The target is an HTH LytTR-type domain-containing protein from Runella.

Target sequence: MMHGLQIPNQANKLWIASDEIVALRSVRNYTEIIHTNGKKFLFSRTLKIVAQRLAASEQFFRVSRGSFINLSQVSHYCQIDFSLEIHLSNGEVEVVSRRRQMDFLTAFAKVNKAS

Starting minibinder sequence: SNDVSFKKMIRIFRMVIKKLKSGKYKKISFNFPEPVAKNLLQRMKRAGPEEGEVKEIIRLFKLLKKLFNVKVEKKKGRVILTFRPKQ

Structure prediction before any mutation:
Amino acid sequence: MMHGLQIPNQANKLWIASDEIVALRSVRNYTEIIHTNGKKFLFSRTLKIVAQRLAASEQFFRVSRGSFINLSQVSHYCQIDFSLEIHLSNGEVEVVSRRRQMDFLTAFAKVNKAS
Amino acid sequence: SNDVSFKKMIRIFRMVIKKLKSGKYKKISFNFPEPVAKNLLQRMKRAGPEEGEVKEIIRLFKLLKKLFNVKVEKKKGRVILTFRPKQ
């Protein structure tokens, strides 16, 4: 099953596959979709709705109230004592709160256990 | 792609040296998905050990092993590098 979002656009529909999404950010009542090609798309749906549409892919993890990342777009993560930094394919870094760290480690391990 | 560049790896190793030499940190670990680690190693092999950035990566890793306790773990789907100060 191919997972993704269809973005309504002016003259055409744009389809973005889930594996082409690096991250999702809340921007007011819109969702900013950060694409692997470096472009950003603004979608007129809330982050909650967008995340729900992508939930079946089991690739996305909520790092903060306003942000999801695609676990398949993590280049690596770094633990420095009790801090956890997630490094994404686009060079961005997300710091994970202490209480979310175990959930992240569990989710990341699950995505990377696929054999 | 989520590849790790040679320059990124160099910055990682230099950061580890700086942070652990400061005495402020007890452990730094990095977790790479196995395909990411394999891709990096393959690109290093293609470039060869005398390519300037590959040579620097090798030098830094040898230095890290000299200065610190270094643990390399290969778990299913992941490669984990852990650095700790020596006593």

All structures and changes in binding described here are predictions, and none has been measured.

The first design makes the change F32H in the binder's first strand and scores far below the starting sequence. Phe32 packs against the target's His76, whereas with histidine there the binder cannot be placed reliably on the target. A smaller, more polar ring is probably a poor substitute for this aromatic packing, and Phe32 stays.

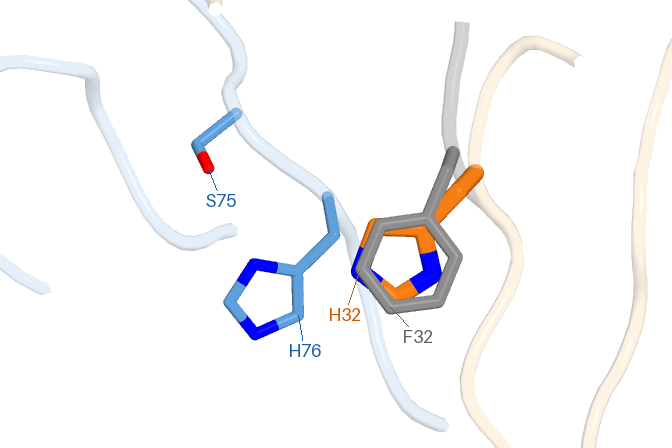
F32H beside target Ser75 and His76, with the old side chain in gray, the new one in orange and target residues in blue. These views use one predicted model apiece and draw its polar contacts as dashes; some don't hold up in repeat predictions, and the text doesn't count them.

N2E, in the binder's N-terminal loop, is expected to give a much weaker binder than the start. Asn2 hydrogen-bonds to the backbone of target Val74 and rests against Val74 and Ser75, while glutamate yields no dependable model of the complex. Being longer, charged and unable to donate a hydrogen bond, its side chain may be ill suited to this stretch of backbone.

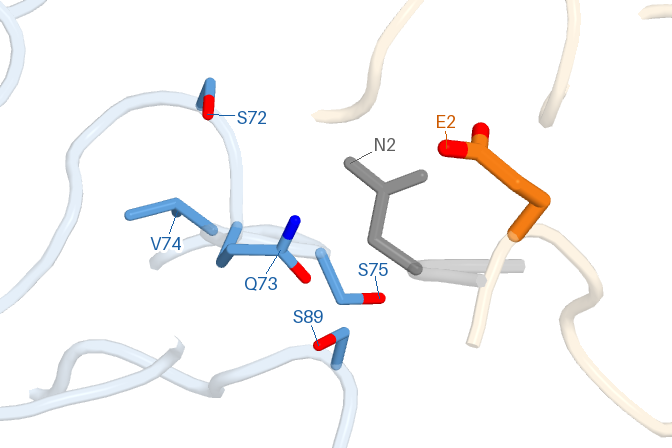
N2E, shown with target Ser72, Gln73, Val74, Ser75 and Ser89.

At the same position, N2D scores below the start. The binding arrangement is again uncertain. Aspartate has nearly the shape of asparagine but replaces the amide with a carboxylate, so the two designs together suggest that the site wants a hydrogen-bond donor, dislikes negative charge, or both. Asn2 is kept.

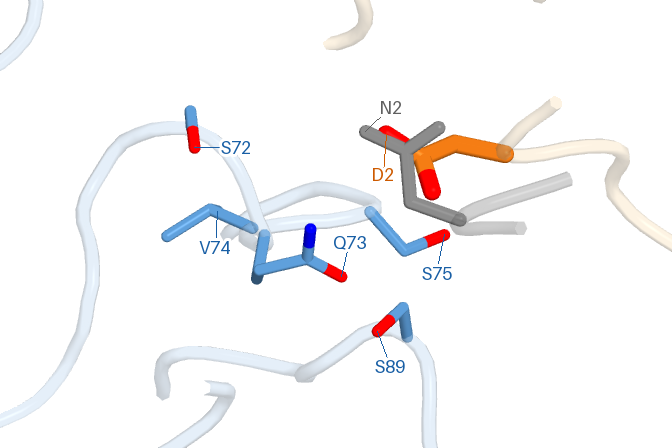
N2D next to the target segment from Ser72 to Ser75, along with Ser89.

K24R, in the loop before the binder's first strand, scores about level with the start. Lysine and arginine both only graze the target's Asp81. Exchanging one long, positive side chain for another at the rim of the interface seems to matter little, and the change is not carried forward.

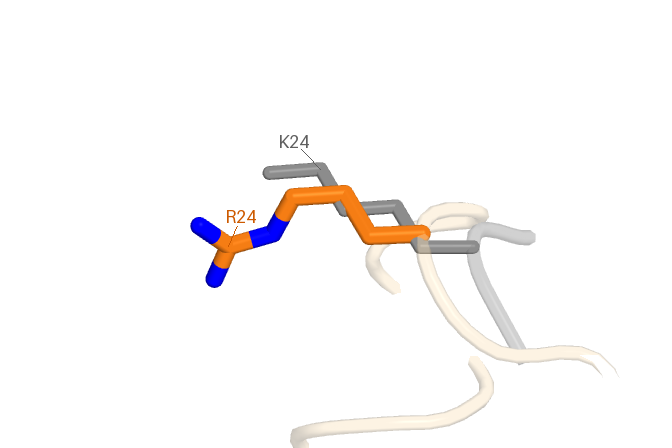
K24R, with no target residue near enough to be drawn.

The change I28V, in the first strand, is predicted to destabilize the complex greatly. The binder's Ile28 makes a hydrophobic contact with target Ile80, and the valine version has no trustworthy placement. Valine keeps the branching but is one carbon shorter, which suggests that this position needs enough reach to meet Ile80.

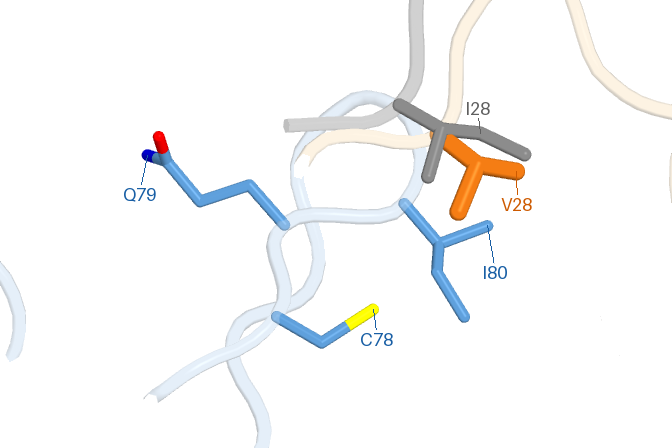
I28V with target Cys78, Gln79 and Ile80.

One residue along, S29I scores far below the start. Ser29 pairs backbone to backbone with target Gln79, as neighboring strands do in a sheet, and its side chain also hydrogen-bonds to that residue. With isoleucine the prediction settles on no clear complex. The lost hydroxyl or the added bulk could be responsible.

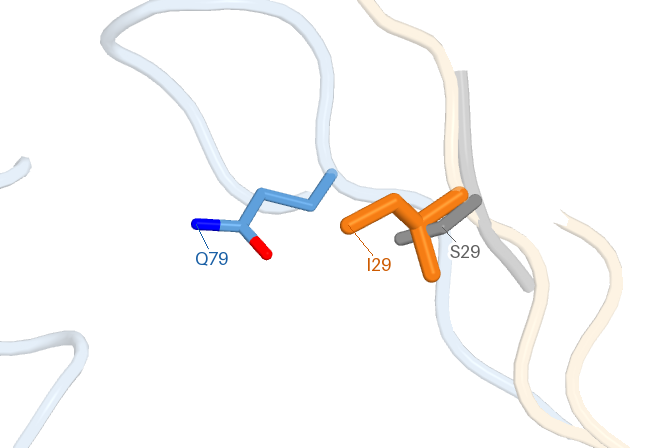
S29I opposite target Gln79.

The S29H design is expected to be a far weaker binder than the start. Histidine can form hydrogen bonds, yet here too it is unclear how the binder would sit against target Gln79. Polarity alone apparently cannot replace serine, and size may be the obstacle. The starting sequence remains the best design so far.

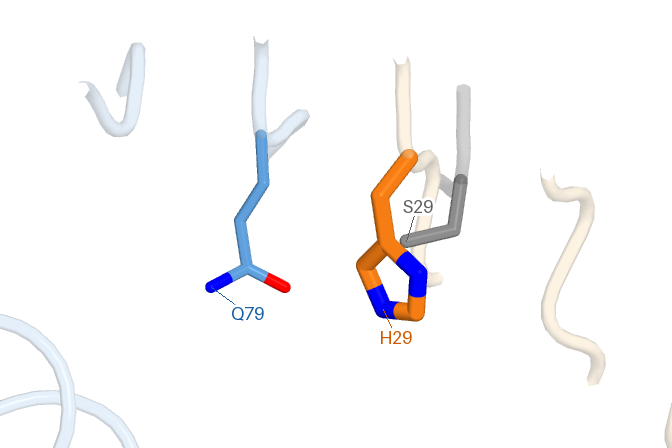
S29H, drawn with target Gln79.

K8E reverses a charge in the binder's first helix and scores far above the start. Lys8 hydrogen-bonds to target His87, while Glu8 only brushes Ser75, His76 and His87, so direct contacts do not explain the gain. Electrostatics might: histidines can carry some positive charge, making an acid a more suitable neighbor than a base. This becomes the best design so far, and the following changes are made on it.

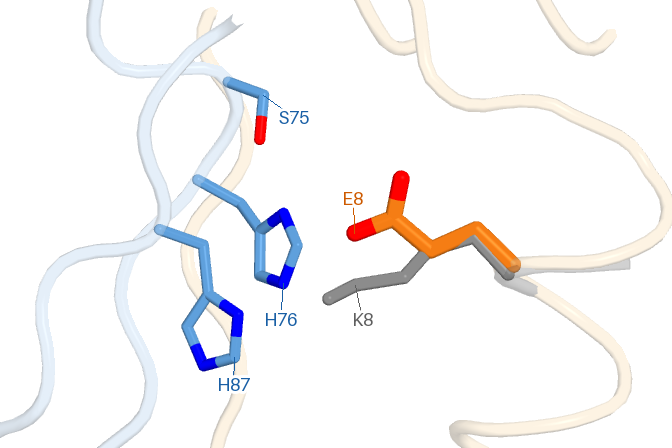
K8E near target Ser75, His76 and His87.

V36H, in the second helix, leaves predicted binding essentially unchanged. Val36 is scarcely in contact with target Ser75, whereas His36 packs against it and hydrogen-bonds to its backbone. The binder's Asn2 and Pro33 also gain contacts with target Gln73 and Asn112, respectively. The cost of taking a polar ring out of water may offset these additions, and Val36 stays.

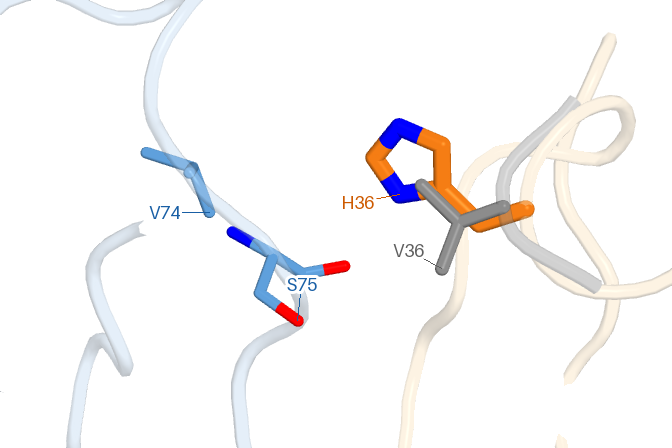
V36H alongside target Val74 and Ser75.

With I28M, the design scores about the same as the best so far. Methionine lies against target Ile80 as isoleucine does, and the binder's Glu8 picks up a contact with target His76. Taken with the valine result, this suggests that hydrophobic reach matters more at position 28 than exact shape. Ile28 is retained.

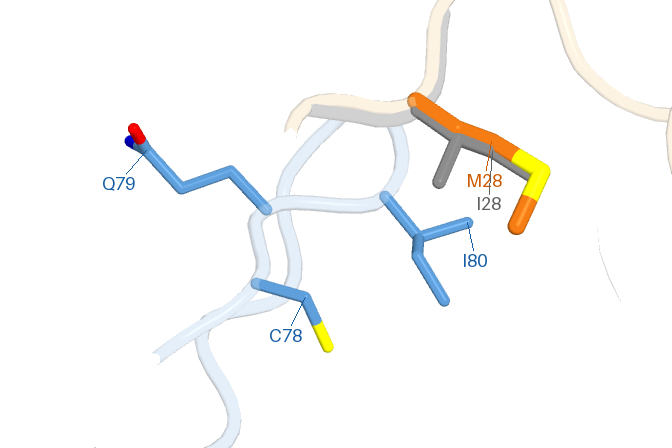
I28M facing target Cys78, Gln79 and Ile80.

E8R puts a positive charge back in the first helix and is predicted to destabilize the complex severely. Glu8 sits lightly by target Ser75, His76 and His87, while arginine leaves the binder without a credible placement. Both basic residues score far below glutamate, which supports a charge preference, although arginine's bulk could also contribute. Glu8 stays.

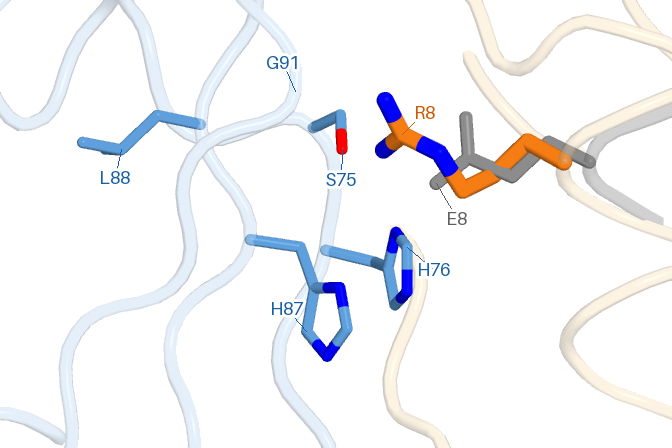
E8R with target Ser75, His76, His87, Leu88 and Gly91.

S29T adds a methyl group in the first strand and scores far below the best design so far. In this background Ser29 bonds to target Gln79 only through the backbone. Thr29 preserves that pairing, and the binder's Asn2 gains a contact with target Gln73, so the contacts leave the drop unexplained. Threonine, isoleucine and histidine are all larger than serine, making a need for a small side chain the simplest inference.

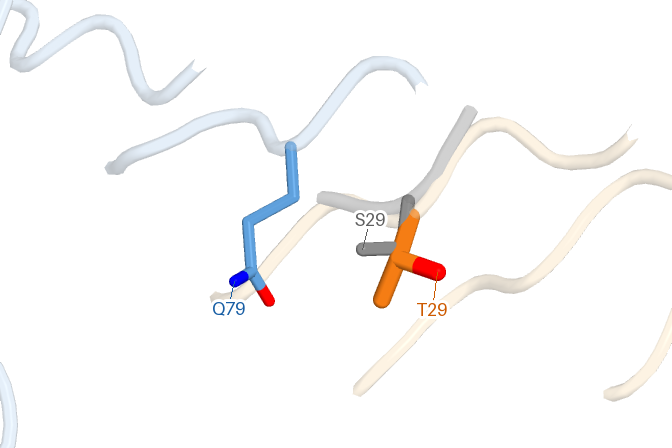
S29T across from target Gln79.

D3T, in the N-terminal loop, is expected to make a much stronger binder. Residue 3 itself only skims target Ser75, before and after, but its neighbors engage more closely. The binder's Asn2 gains packing with target Gln73 and a hydrogen bond to the backbone of Ser75, and the binder's Val4 now rests on Ser75. Replacing the acid with a neutral, branched residue may let the loop settle against the target. D3T joins K8E in the best design so far.

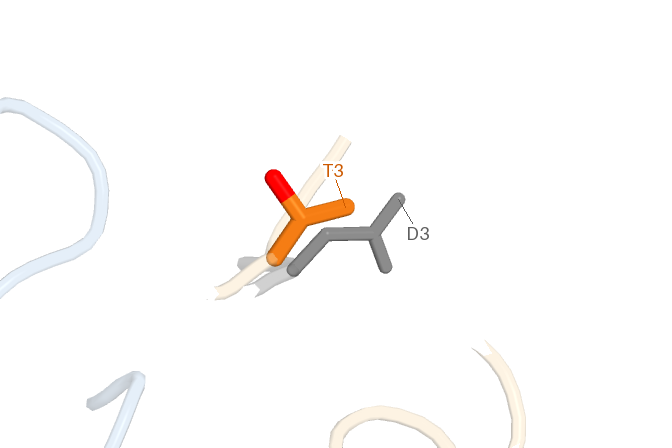
D3T, with no target residue within drawing range.

P33Y, at the end of the first strand, scores far below this K8E and D3T design. Pro33 packs against Phe108 in a target helix, and with tyrosine no reliable bound structure emerges. The large ring may not fit where compact proline does, or the strand may depend on proline's restricted backbone.

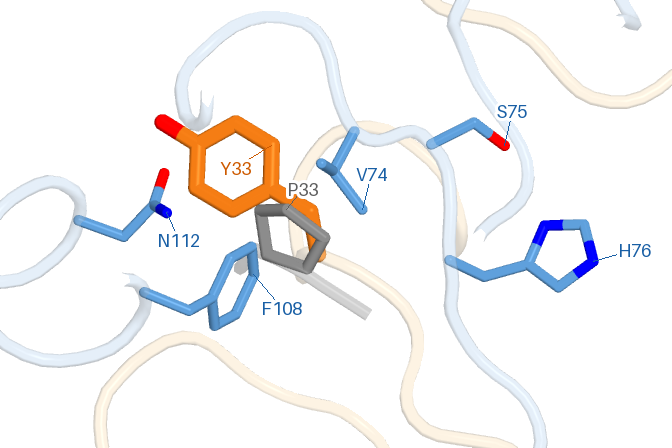
P33Y among target Val74, Ser75, His76, Phe108 and Asn112.

F30W enlarges an aromatic ring in the middle of the first strand and is predicted to destabilize the complex considerably. Phe30 packs against target Cys78. Trp30 keeps that contact and adds packing and a hydrogen bond with target His76, while the binder's Val4, Glu8 and Ile12 gain contacts with target His76, His87 and Cys78, respectively. However, target Ser75 loses its hydrogen bond from Asn2 and its packing with Val4, both of which arrive with D3T. The larger ring may therefore shift the N-terminal loop out of a favorable position. Phe30 stays.

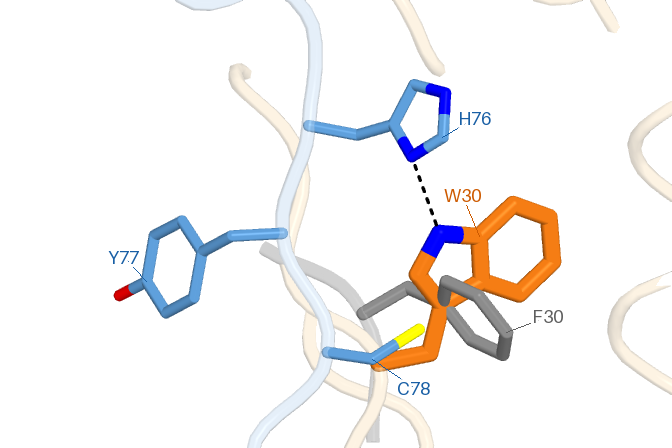
F30W beside target His76, Tyr77 and Cys78.

The P33L design is expected to be a much weaker binder than the best so far. Leucine still meets target Phe108, reaches Asn112 and pairs with the backbone of Ser75, and the binder's Val36 also comes against Ser75. Meanwhile the binder's Asn2, Val4 and Glu8 lose their packing with target Gln73, Ser75 and His76, respectively. As with F30W, local gains accompany losses near the N-terminus. Together with P33Y, this suggests that compact, rigid proline helps keep the wider interface aligned, and it is retained.

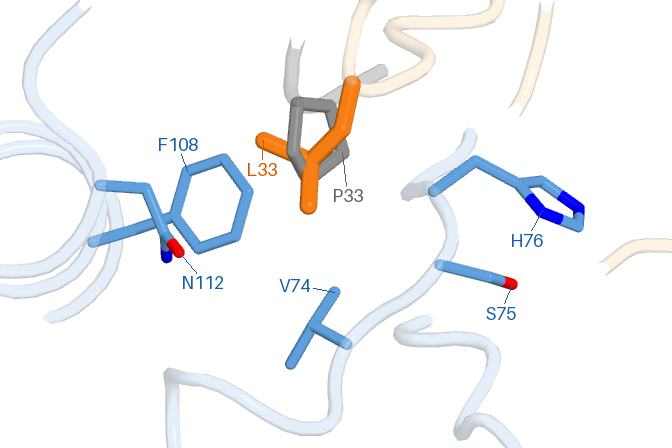
P33L, shown with target Val74, Ser75, His76, Phe108 and Asn112.

F30L scores on a par with the best design so far. Leucine covers target Cys78 as phenylalanine does. The binder's Ser29 and Arg78 gain hydrogen bonds to target Gln79 and Tyr77, respectively, while its Glu8 loses packing with target His76. Position 30 appears to accept a moderately sized hydrophobic group whether or not it is aromatic. The change is not adopted.

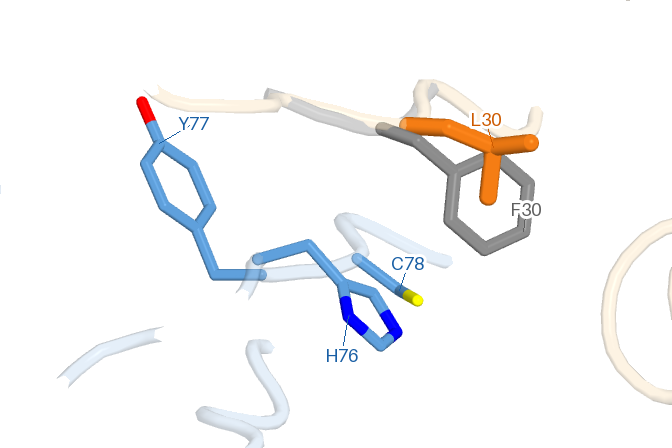
F30L next to target His76, Tyr77 and Cys78.

The best design overall carries K8E and D3T. It scores far above the start, and its interface is predicted with confidence.

Final sequence: SNTVSFKEMIRIFRMVIKKLKSGKYKKISFNFPEPVAKNLLQRMKRAGPEEGEVKEIIRLFKLLKKLFNVKVEKKKGRVILTFRPKQ

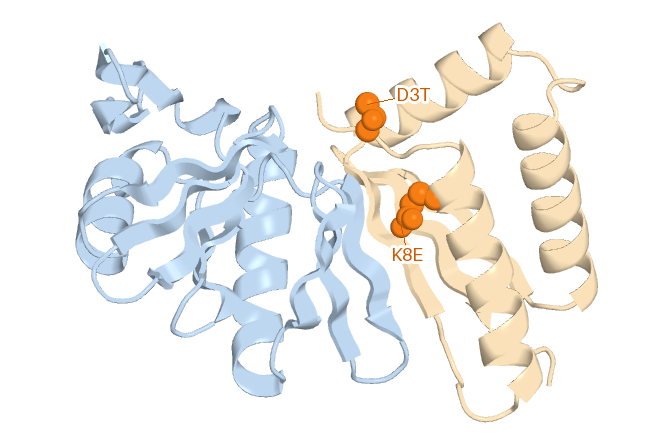
The whole final complex, with the target in pale blue, the binder in pale orange and the side chains that differ from the start as orange spheres.

For this target, the predictions favor a binder that lays a strand alongside the target's own, with the backbones of binder Lys27, Ser29 and Asn31 pairing with target Asp81, Gln79 and Tyr77. Along that strand, position 28 favors a hydrophobic side chain long enough to reach target Ile80, either isoleucine or methionine. The binder's Met15, Lys19 and Tyr25 also gather around Ile80, though their contributions are untested. Position 29 favors serine, position 30 phenylalanine or leucine against target Cys78, position 32 phenylalanine against target His76, and position 33 proline against target Phe108.

The binder's N-terminal region supplies the other main part of the modelled interface. Here the predictions favor asparagine at position 2, which in the final design hydrogen-bonds to the backbone of target Ser72, Val74 and Ser75. They also favor threonine over aspartate at position 3, and glutamate at position 8, near target His76 and His87. Both large predicted gains come from residues that touch the target only lightly, so positions at the edge of the interface deserve attention.

The changes to avoid, by these predictions, are acids at binder positions 2 and 3, bases at 8, a shorter side chain at 28, residues larger than serine at 29, tryptophan at 30, histidine at 32 and bulky replacements for proline at 33. Extra contacts alone do not ensure stronger predicted binding, especially when they come at the expense of the N-terminal loop's hold on the target from Gln73 to Ser75.